Side-chain edits in a minibinder against an N-acetyltransferase domain-containing protein

The target was an N-acetyltransferase domain-containing protein, of which the sequence used may represent a single domain. Its binding site spanned helices, strands and glycine-containing loops, combining nonpolar surface with several charged side chains.

Target sequence: MLHHTITRLPAEDFHDSVKGLAGLLADVVADGSSLGFLFPFDQDEAAAWWHTRQPAVSDGSLAVWVAHGPGGIVGTVSLALERKPNGRHRAEIVKLMVHRDARGQGLARALLATAEQAAARAGVTLLLLDTVTGSAADHLYLAAGWTRYGIVPGYAVDPAGSPEDCSFHYKQLA

Starting minibinder, 66 residues: MAEVFREFFTEENRALFEYMAEFLEAFLARYERKGLSDEQAKRGFKAWLDEAWDIYEDYKRERGLQ

In silico complex, binder last:
């Protein structure tokens, strides 16, 4: 049984949730996760970045879910809808992360399933994402029925600036 | 396998590593390329291992395994 409540953040609640989201992001990046950020990276910088997401949350092109544990936000996932007129059938899963203290409970898979189901209900038929090749998340997506269609050498760098290969996945929805 | 990661290759982790073998190999190759200190490498492996256990436990739960 999942011990966390997963909820979508409506636009009116997003600002008040940024502190919790920033704490999670800063902790995960400090652990070395390649989420698009470089050291130095602290909670203030994480909060500033989350605040830049407010317009997309407000116009509905970015949906953000959070998982609450006893001490606050311990997981999140975002769904970014494509804005191009010829791409409105597709979306990306971005910023899936789970706090180290909330691991071992199936939360990452539950967050992923929540975003996938919401995408399907919104009429999305194609999901895309990328992740570091060989990461545990790389396996998670394959186990969840995603198809890895390519590996791009040196696509990203980790927070210390070292190159990382990335696996690119898609999933077709009904 | 690098000596720095020896402490993590325990009997308790055997089934996990068999389940995640391709991804473990990719992780090890990635860390060899990075030239990390022993402390950085252990921290990275520990983080990878924690995430891998989360995924493996979810897989077992879905299949009714112990």
């Amino acid at each position: 049984m999942l011990h966390h409540t997963i909820t979508r953040l409506p636009a009116e609640d997003f600002h008040d949730s940024v502190k919790g989201l920033a704490g999670l992001l800063a902790d995960v990046v400090a652990d070395g996760s390649s989420l698009g950020f470089l050291f130095p990276f602290d909670q203030d910088e994480a909060a500033a970045w989350w605040h830049t997401r407010q317009p997309a949350v407000s116009d509905g092109s970015l949906a953000v879910w959070v998982a609450h544990g006893p001490g606050g936000i311990v997981g999140t996932v975002s769904l970014a809808l494509e804005r191009k007129p010829n791409g409105r059938h597709r979306a990306e899963i971005v910023k899936l992360m789970v706090h180290r203290d909330a691991r071992g409970q199936g939360l990452a898979r539950a967050l992923l399933a929540t975003a996938e189901q919401a995408a399907a209900r919104a009429g999305v038929t194609l999901l895309l994402l990328d992740t570091v090749t060989g990461s545990a998340a790389d396996h998670l997506y394959l186990a969840a029925g995603w198809t890895r269609y390519g590996i791009v050498p040196g696509y990203a760098v980790d927070p210390a600036g070292s190159p990382e290969d990335c696996s690119f996945h898609y999933k077709q929805l009904a | 396998m690098a000596e720095v990661f020896r402490e993590f290759f325990t009997e308790e982790n055997r089934a996990l590593f068999e389940y995640m073998a391709e991804f473990l190999e990719a992780f090890l190759a990635r860390y060899e390329r990075k030239g990390l200190s022993d402390e950085q490498a252990k921290r990275g492996f520990k983080a990878w291992l924690d995430e891998a256990w989360d995924i493996y436990e979810d897989y077992k739960r879905e299949r009714g395994l112990q």

No experimental measurements were involved; all structures and binding outcomes were computational predictions.

In the starting model, binder helix 2 placed Y19, M20 and F23 against target H139, with F23 also reaching target G134, D138 and L142. Binder E22 formed a salt bridge with target R148, while binder R30, R33 and K34 met an acidic patch of target D158, E164 and D165. On helix 3, binder W48 hydrogen-bonded to the backbone of target G134, and acidic side chains paired with target R103 and R109. Each candidate was made from, and compared with, the parent sequence, meaning the best design up to that point. All edits were in the binder.

Candidate 1 carried F27→Q and scored below the parent sequence. F27, on helix 2, had only grazed target G134, yet the variant could not be placed reliably on the target. So slight a contact did not explain the loss; the aromatic ring may have supported the binder's own fold.

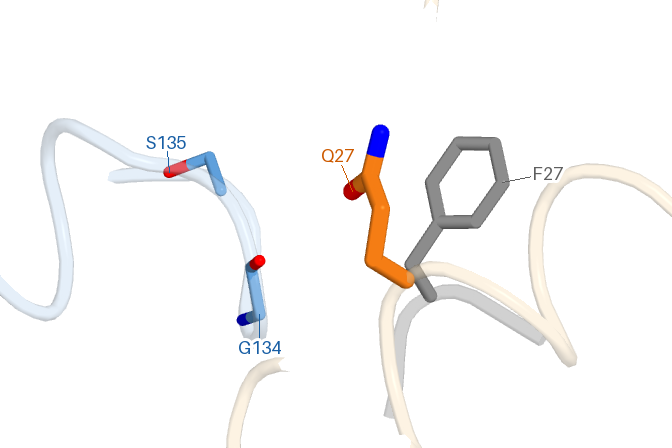
F27→Q beside target G134 and S135, with the old side chain in gray, the new one in orange and target residues in blue. Throughout, dashed lines are the polar contacts of just the one model drawn; only those that persist from model to model count as bonds in the text.

Candidate 2 combined F23→V with A26→E, and predicted affinity decreased. F23 had rested against target G134, D138, H139 and L142, whereas A26 had only brushed G134. No dependable binding pose emerged, and the effects of the smaller side chain and the added charge could not be separated.

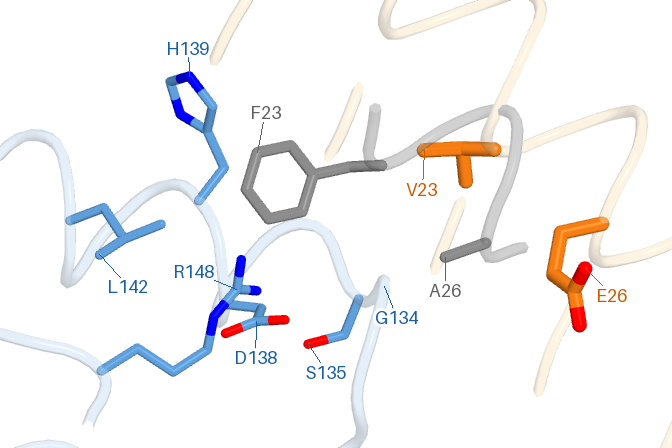
F23→V and A26→E, overlaid on the parent's pose, near target G134, D138, H139, L142 and R148.

With Y19→H, E22→Q and E57→W, candidate 3 was a poorer predicted binder. Y19 had lain against target H139 and E22 had paired with target R148, while E57 on helix 3 had no lasting target contact. Neutral glutamine cannot form a salt bridge, a possible cost, but the variant's placement was too uncertain to interpret.

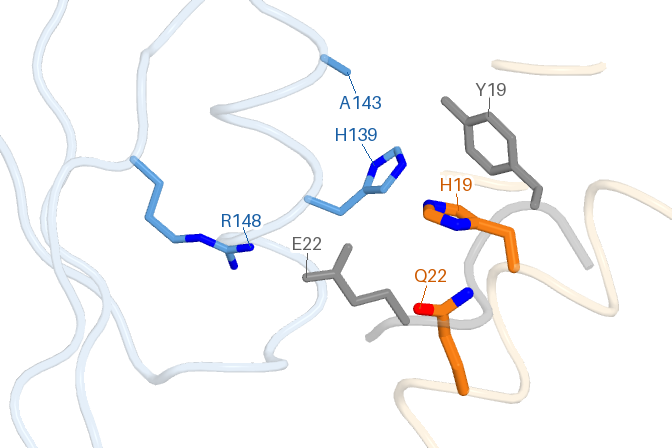
Y19→H and E22→Q, overlaid on the parent's pose, with target H139, A143 and R148.

F23→V alone, in candidate 4, lowered predicted affinity. The model no longer settled on a binding mode. Valine is shorter than phenylalanine and less favorable in a helix, and with the surrounding binder residues unchanged it may have fitted the surface around target H139 and L142 poorly.

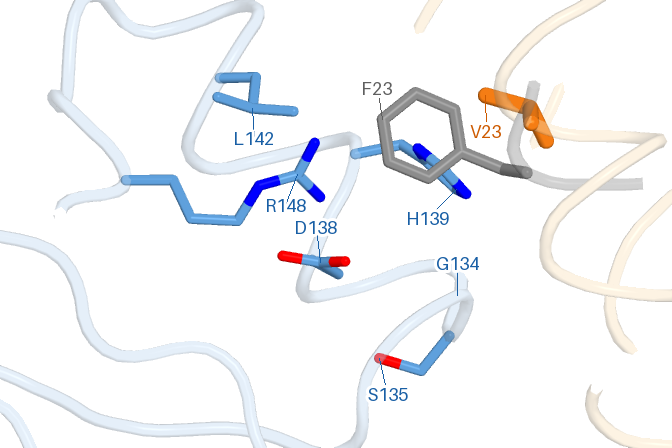
F23→V with target G134, D138, H139 and L142.

Candidate 5 paired A26→E with D58→W and scored above the parent sequence. E26 reached target T133 and formed a salt bridge with target R148, although it also lay near the like charge of target D138. On helix 3, W58 gave up the aspartate's salt bridge to target R109 but stayed against that residue and extended onto target A143 and A144. A broad indole ring suits both an arginine side chain and small nonpolar neighbors.

Elsewhere, binder D54 gained a salt bridge to target R109 as binder E62 lost one. New hydrogen bonds joined binder Y19 to target H139 and binder E51 to the backbone of target G104, while binder F23 and I55 lost their packing against target G134 and A136, respectively. Neither edit could be credited alone, and both were carried forward.

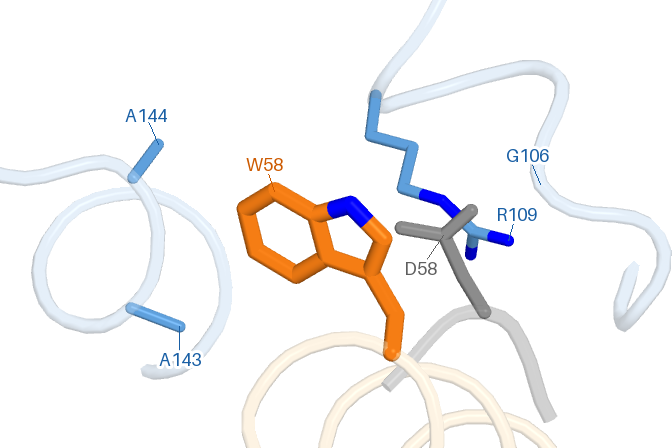
D58→W with target G106, R109, A143 and A144.

Candidate 6 introduced E22→Q, E26→D and W48→N, and predicted affinity fell sharply. Both glutamates had paired with target R148, and W48 had covered target S135 and A136 while bonding to the G134 backbone. The edits plausibly weakened charge pairing and loop packing together, though no reliable complex was available to show this.

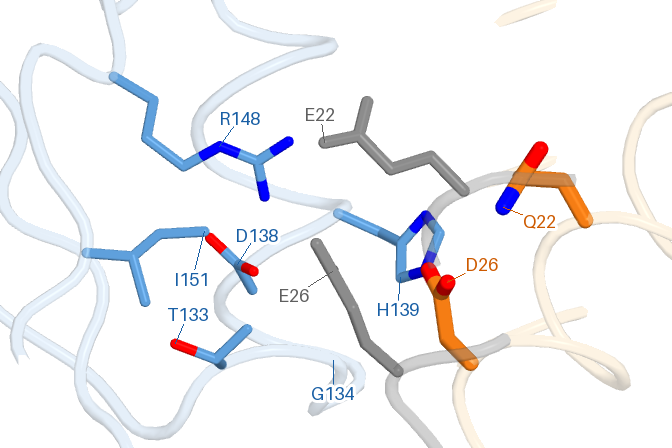
E26→D and E22→Q near target T133, D138, H139 and R148.

The single edit Q66→I made candidate 7 a better predicted binder. This position lay in the binder's C-terminal loop, where neither side chain touched the target consistently, so the contacts did not explain the gain. I66 became part of the parent sequence.

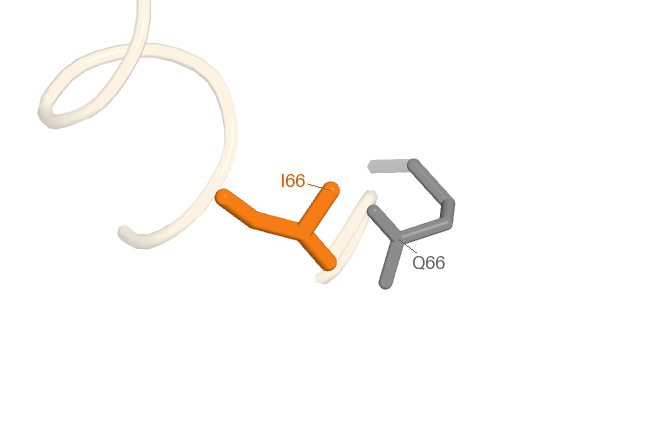
Q66→I, with the earlier binder overlaid on the new pose and no target residue close enough to draw.

Candidate 8 applied F27→Q to the updated parent sequence and scored far below it. Again, a residue that only skimmed target G134 could not be changed to glutamine without leaving the pose unresolved. This was consistent with an indirect, structural role for the ring.

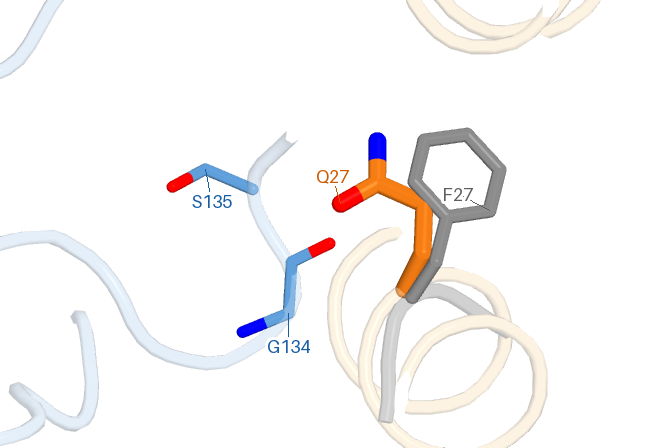
F27→Q next to target G134 and S135.

Candidate 9, bearing F23→V, F27→Q and A47→S, was a much poorer predicted binder. F23 had contacted target D138, H139 and L142, while A47 on helix 3 had no persistent target partner. No trustworthy pose was found. Both phenylalanine edits had already been unfavorable singly, so little could be concluded about the serine.

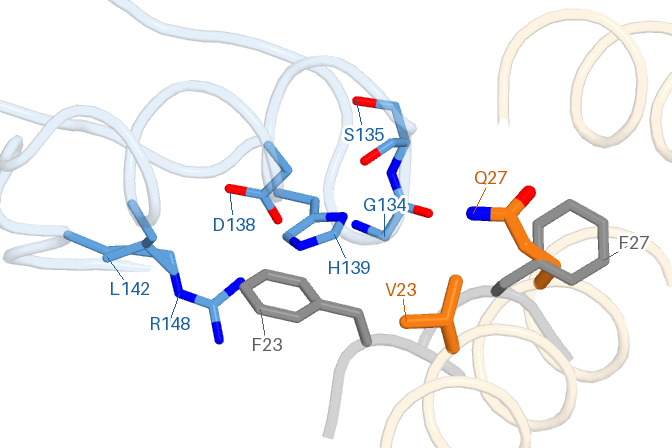
F23→V and F27→Q, overlaid on the parent's pose, with target G134, S135, D138, H139 and L142.

In candidate 10, F23→V and F27→Q produced a large decrease in predicted affinity. The pair removed aromatic rings from successive turns of helix 2, and the binder's position was again undefined. The serine of the previous candidate was therefore not needed for a large loss.

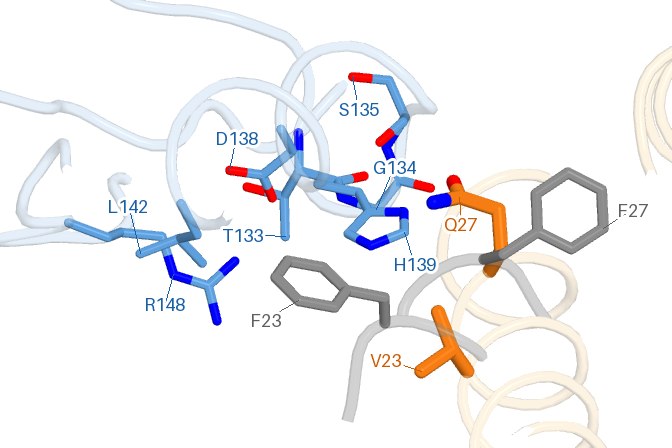
F23→V and F27→Q, overlaid on the parent's pose, near target T133, G134, H139 and L142.

Candidate 11 carried K34→S and D54→H and scored far below the parent sequence. K34 had formed salt bridges with target D158 and E164. D54 had lain against target G104, hydrogen-bonded to the G106 backbone and paired with target R109. Removing complementary charges from both helices may explain why the variant had no well-defined pose.

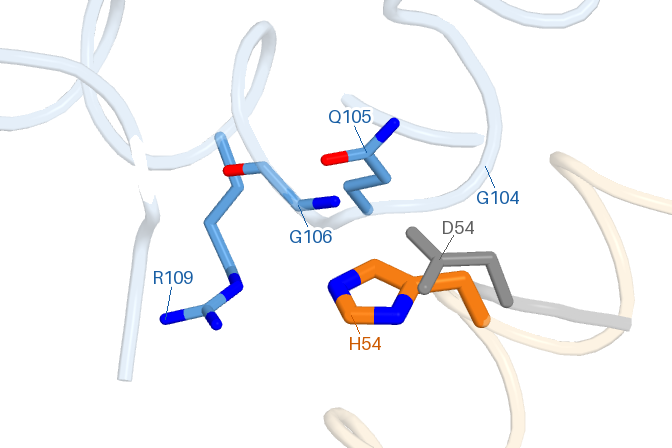
D54→H with target G104, Q105, G106 and R109.

With M20→Q, E26→D and D54→G in candidate 12, predicted affinity dropped steeply. These positions had engaged target H139, R148 and R109, respectively, and their new contacts could not be established. Aspartate has less reach than glutamate, and glycine both removes the charge at 54 and tends to loosen a helix, but no single edit could be blamed.

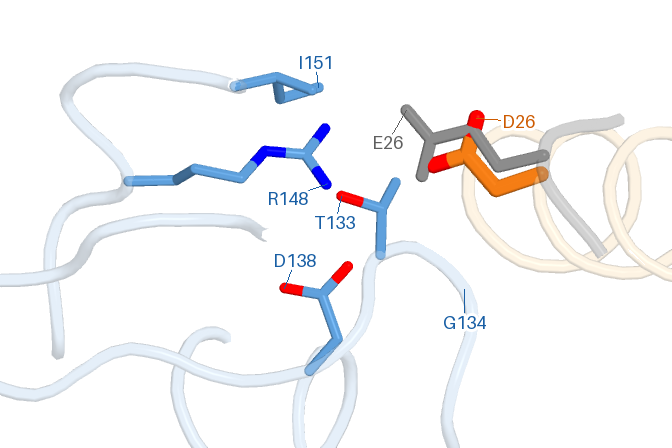
E26→D among target T133, G134, D138, R148 and I151.

Candidate 13 made F23→V alone in the current parent sequence and was a far poorer predicted binder. The ring that had covered target D138, H139 and L142 was gone, and no convincing arrangement replaced the old one. As a single edit, valine had now been unfavorable in two backgrounds.

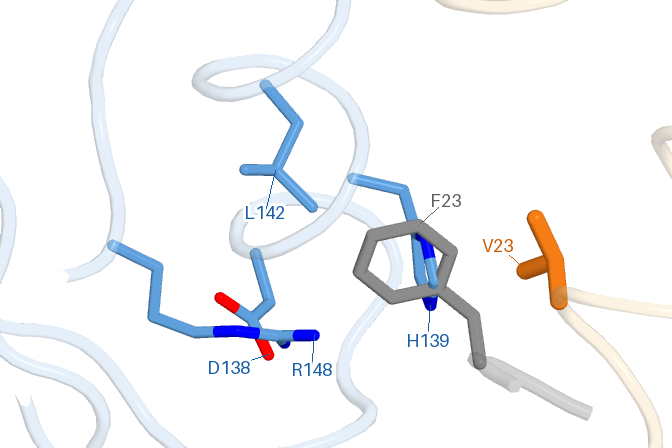
F23→V beside target D138, H139, L142 and R148.

E51→D and W58→Y together placed candidate 14 far below the parent sequence. E51 had touched target R103 and A136 and formed a salt bridge with the arginine, while W58 had spanned target R109, A143 and A144. Each edit kept the chemical class but reduced the size. Reach may therefore have mattered, although the variant's pose was too uncertain to check.

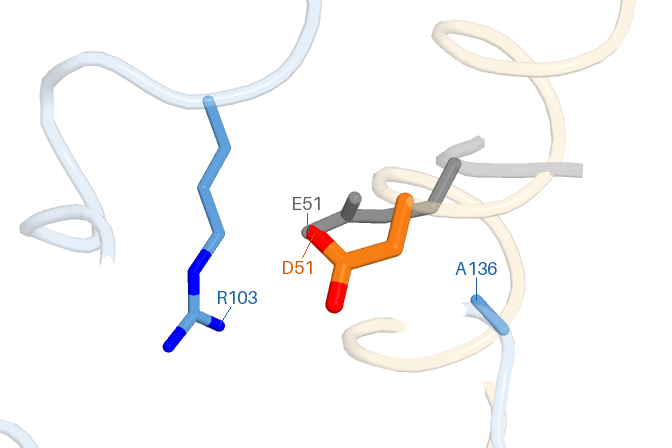
E51→D with target R103 and A136.

Candidate 15 combined E26→G with Y56→W, and predicted affinity decreased greatly. G26 made only glancing contact with target T133 and G134, and the salt bridge from this position to target R148 disappeared. Binder residue 56 just brushed target H139 both before and after. The contact changes pointed to position 26, but a cost from the bulkier tryptophan could not be excluded.

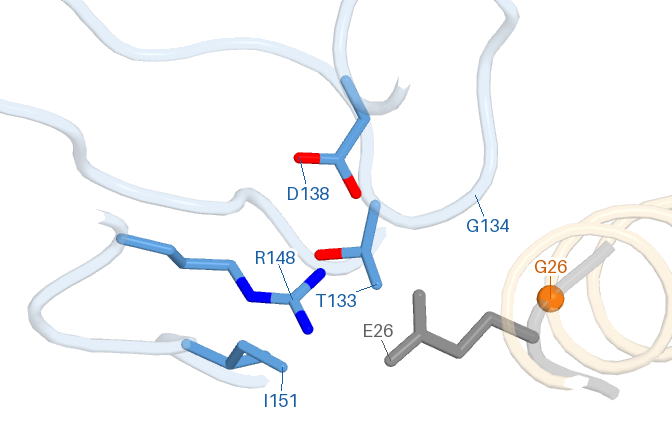
E26→G near target T133, G134, D138 and R148.

Candidate 16 brought together M20→S, F23→V and D50→A and scored far above the parent sequence. S20 remained against target H139 and added a hydrogen bond to it. V23 contacted target G134 and H139, giving up D138 and L142, while A50 lightly touched target G104 from a position that had lacked steady contact. Binder W48 now also reached target H139, and binder Y19 lost its hydrogen bond to that residue.

Since F23→V alone had been harmful in the same parent sequence, the gain required one or both companion edits. Smaller side chains at both 20 and 23 may have let target H139 settle between the serine hydroxyl and the W48 ring. All three edits were carried forward.

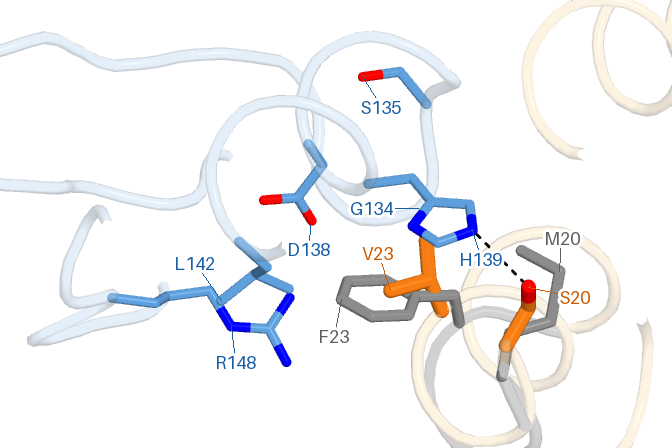
F23→V and M20→S with target G134, D138, H139 and L142.

Candidate 17, with E26→L, F27→T and W58→Y, was a much poorer predicted binder. L26 lay against target T133 and I151 but could not form a salt bridge with target R148. T27 contacted target G134 and hydrogen-bonded to its backbone. Y58 retained only target R109, while binder Y59 gained contact with target R109, A143 and A144.

Binder Y19 and V23 also lost their packing against target H139 and G134, respectively. The new contacts, and relief of a like-charge approach between binder R61 and target R109, apparently did not make up for these losses.

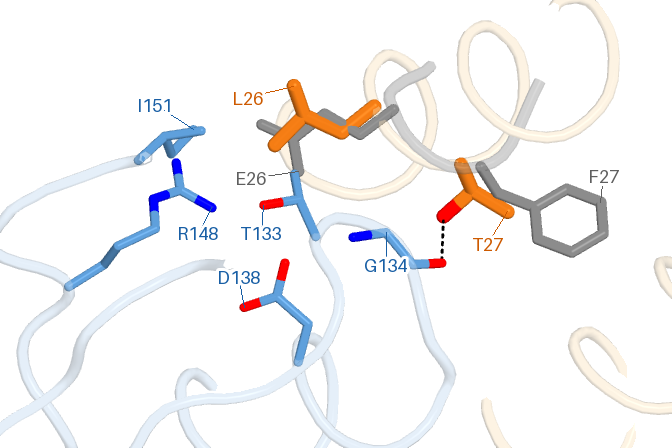
E26→L and F27→T with target T133, G134, R148 and I151.

Candidate 18 introduced A47→G and W53→R on helix 3, and predicted affinity increased. The faint contact between A47 and target R103 disappeared, and neither residue at 53 engaged the target steadily. The contacts offered no explanation for the gain. Both edits were kept.

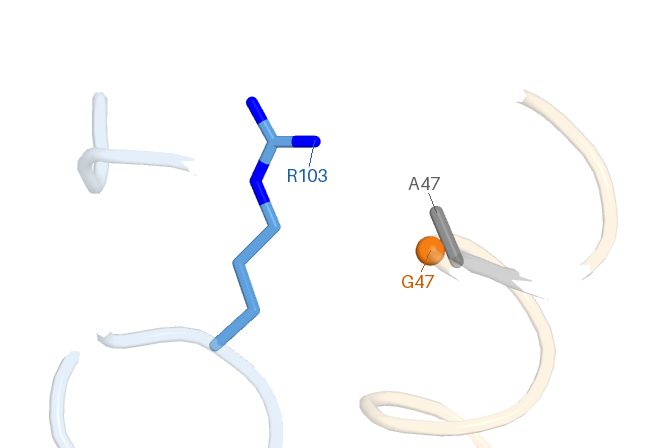
A47→G beside target R103.

Candidate 18 was the best design overall, scoring far above the starting minibinder with a well-defined predicted interface. It carried M20→S, F23→V, A26→E, A47→G, D50→A, W53→R, D58→W and Q66→I.

Final sequence: MAEVFREFFTEENRALFEYSAEVLEEFLARYERKGLSDEQAKRGFKGWLAEARDIYEWYKRERGLI

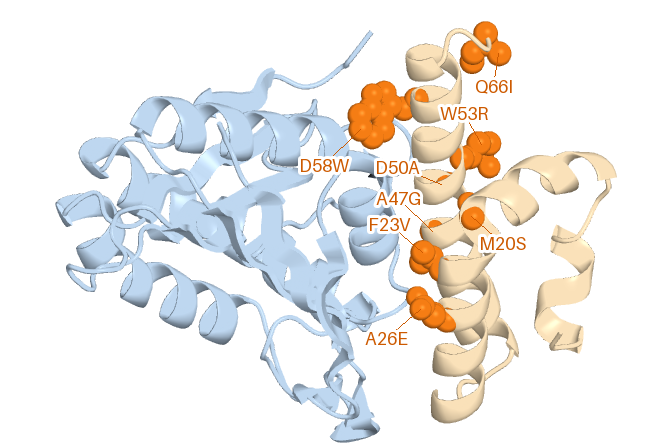
The whole final complex, with the target in pale blue, the binder in pale orange and side chains that differ from the start as orange spheres.

Overall, the predictions favored a binder that surrounded target H139 with an aromatic Y19, a small hydrogen-bonding S20, a compact V23 and the nonpolar W48 and I55, with W48 also bonding to the target G134 backbone. Around this center they favored complementary charges: glutamates at 22 and 26 for target R148, aspartate at 54 for target R109 and the adjacent loop, and basic residues at 30, 33 and 34 for the target's acidic patch. Binder E51 lay against target R103 and A136, and tryptophan at 58 covered target R109, A143 and A144. Most of these preferences rested on modelled contacts or combined edits rather than on isolated changes.

The predictions disfavored glutamine in place of F27, despite the ring's slight target contact, and valine at 23 when it came without the accompanying edits at 20 and 50. They also ran against combinations that shortened or neutralized the acids at 22, 26, 51 or 54, removed the charge at 34, or replaced the tryptophans at 48 or 58 with smaller side chains.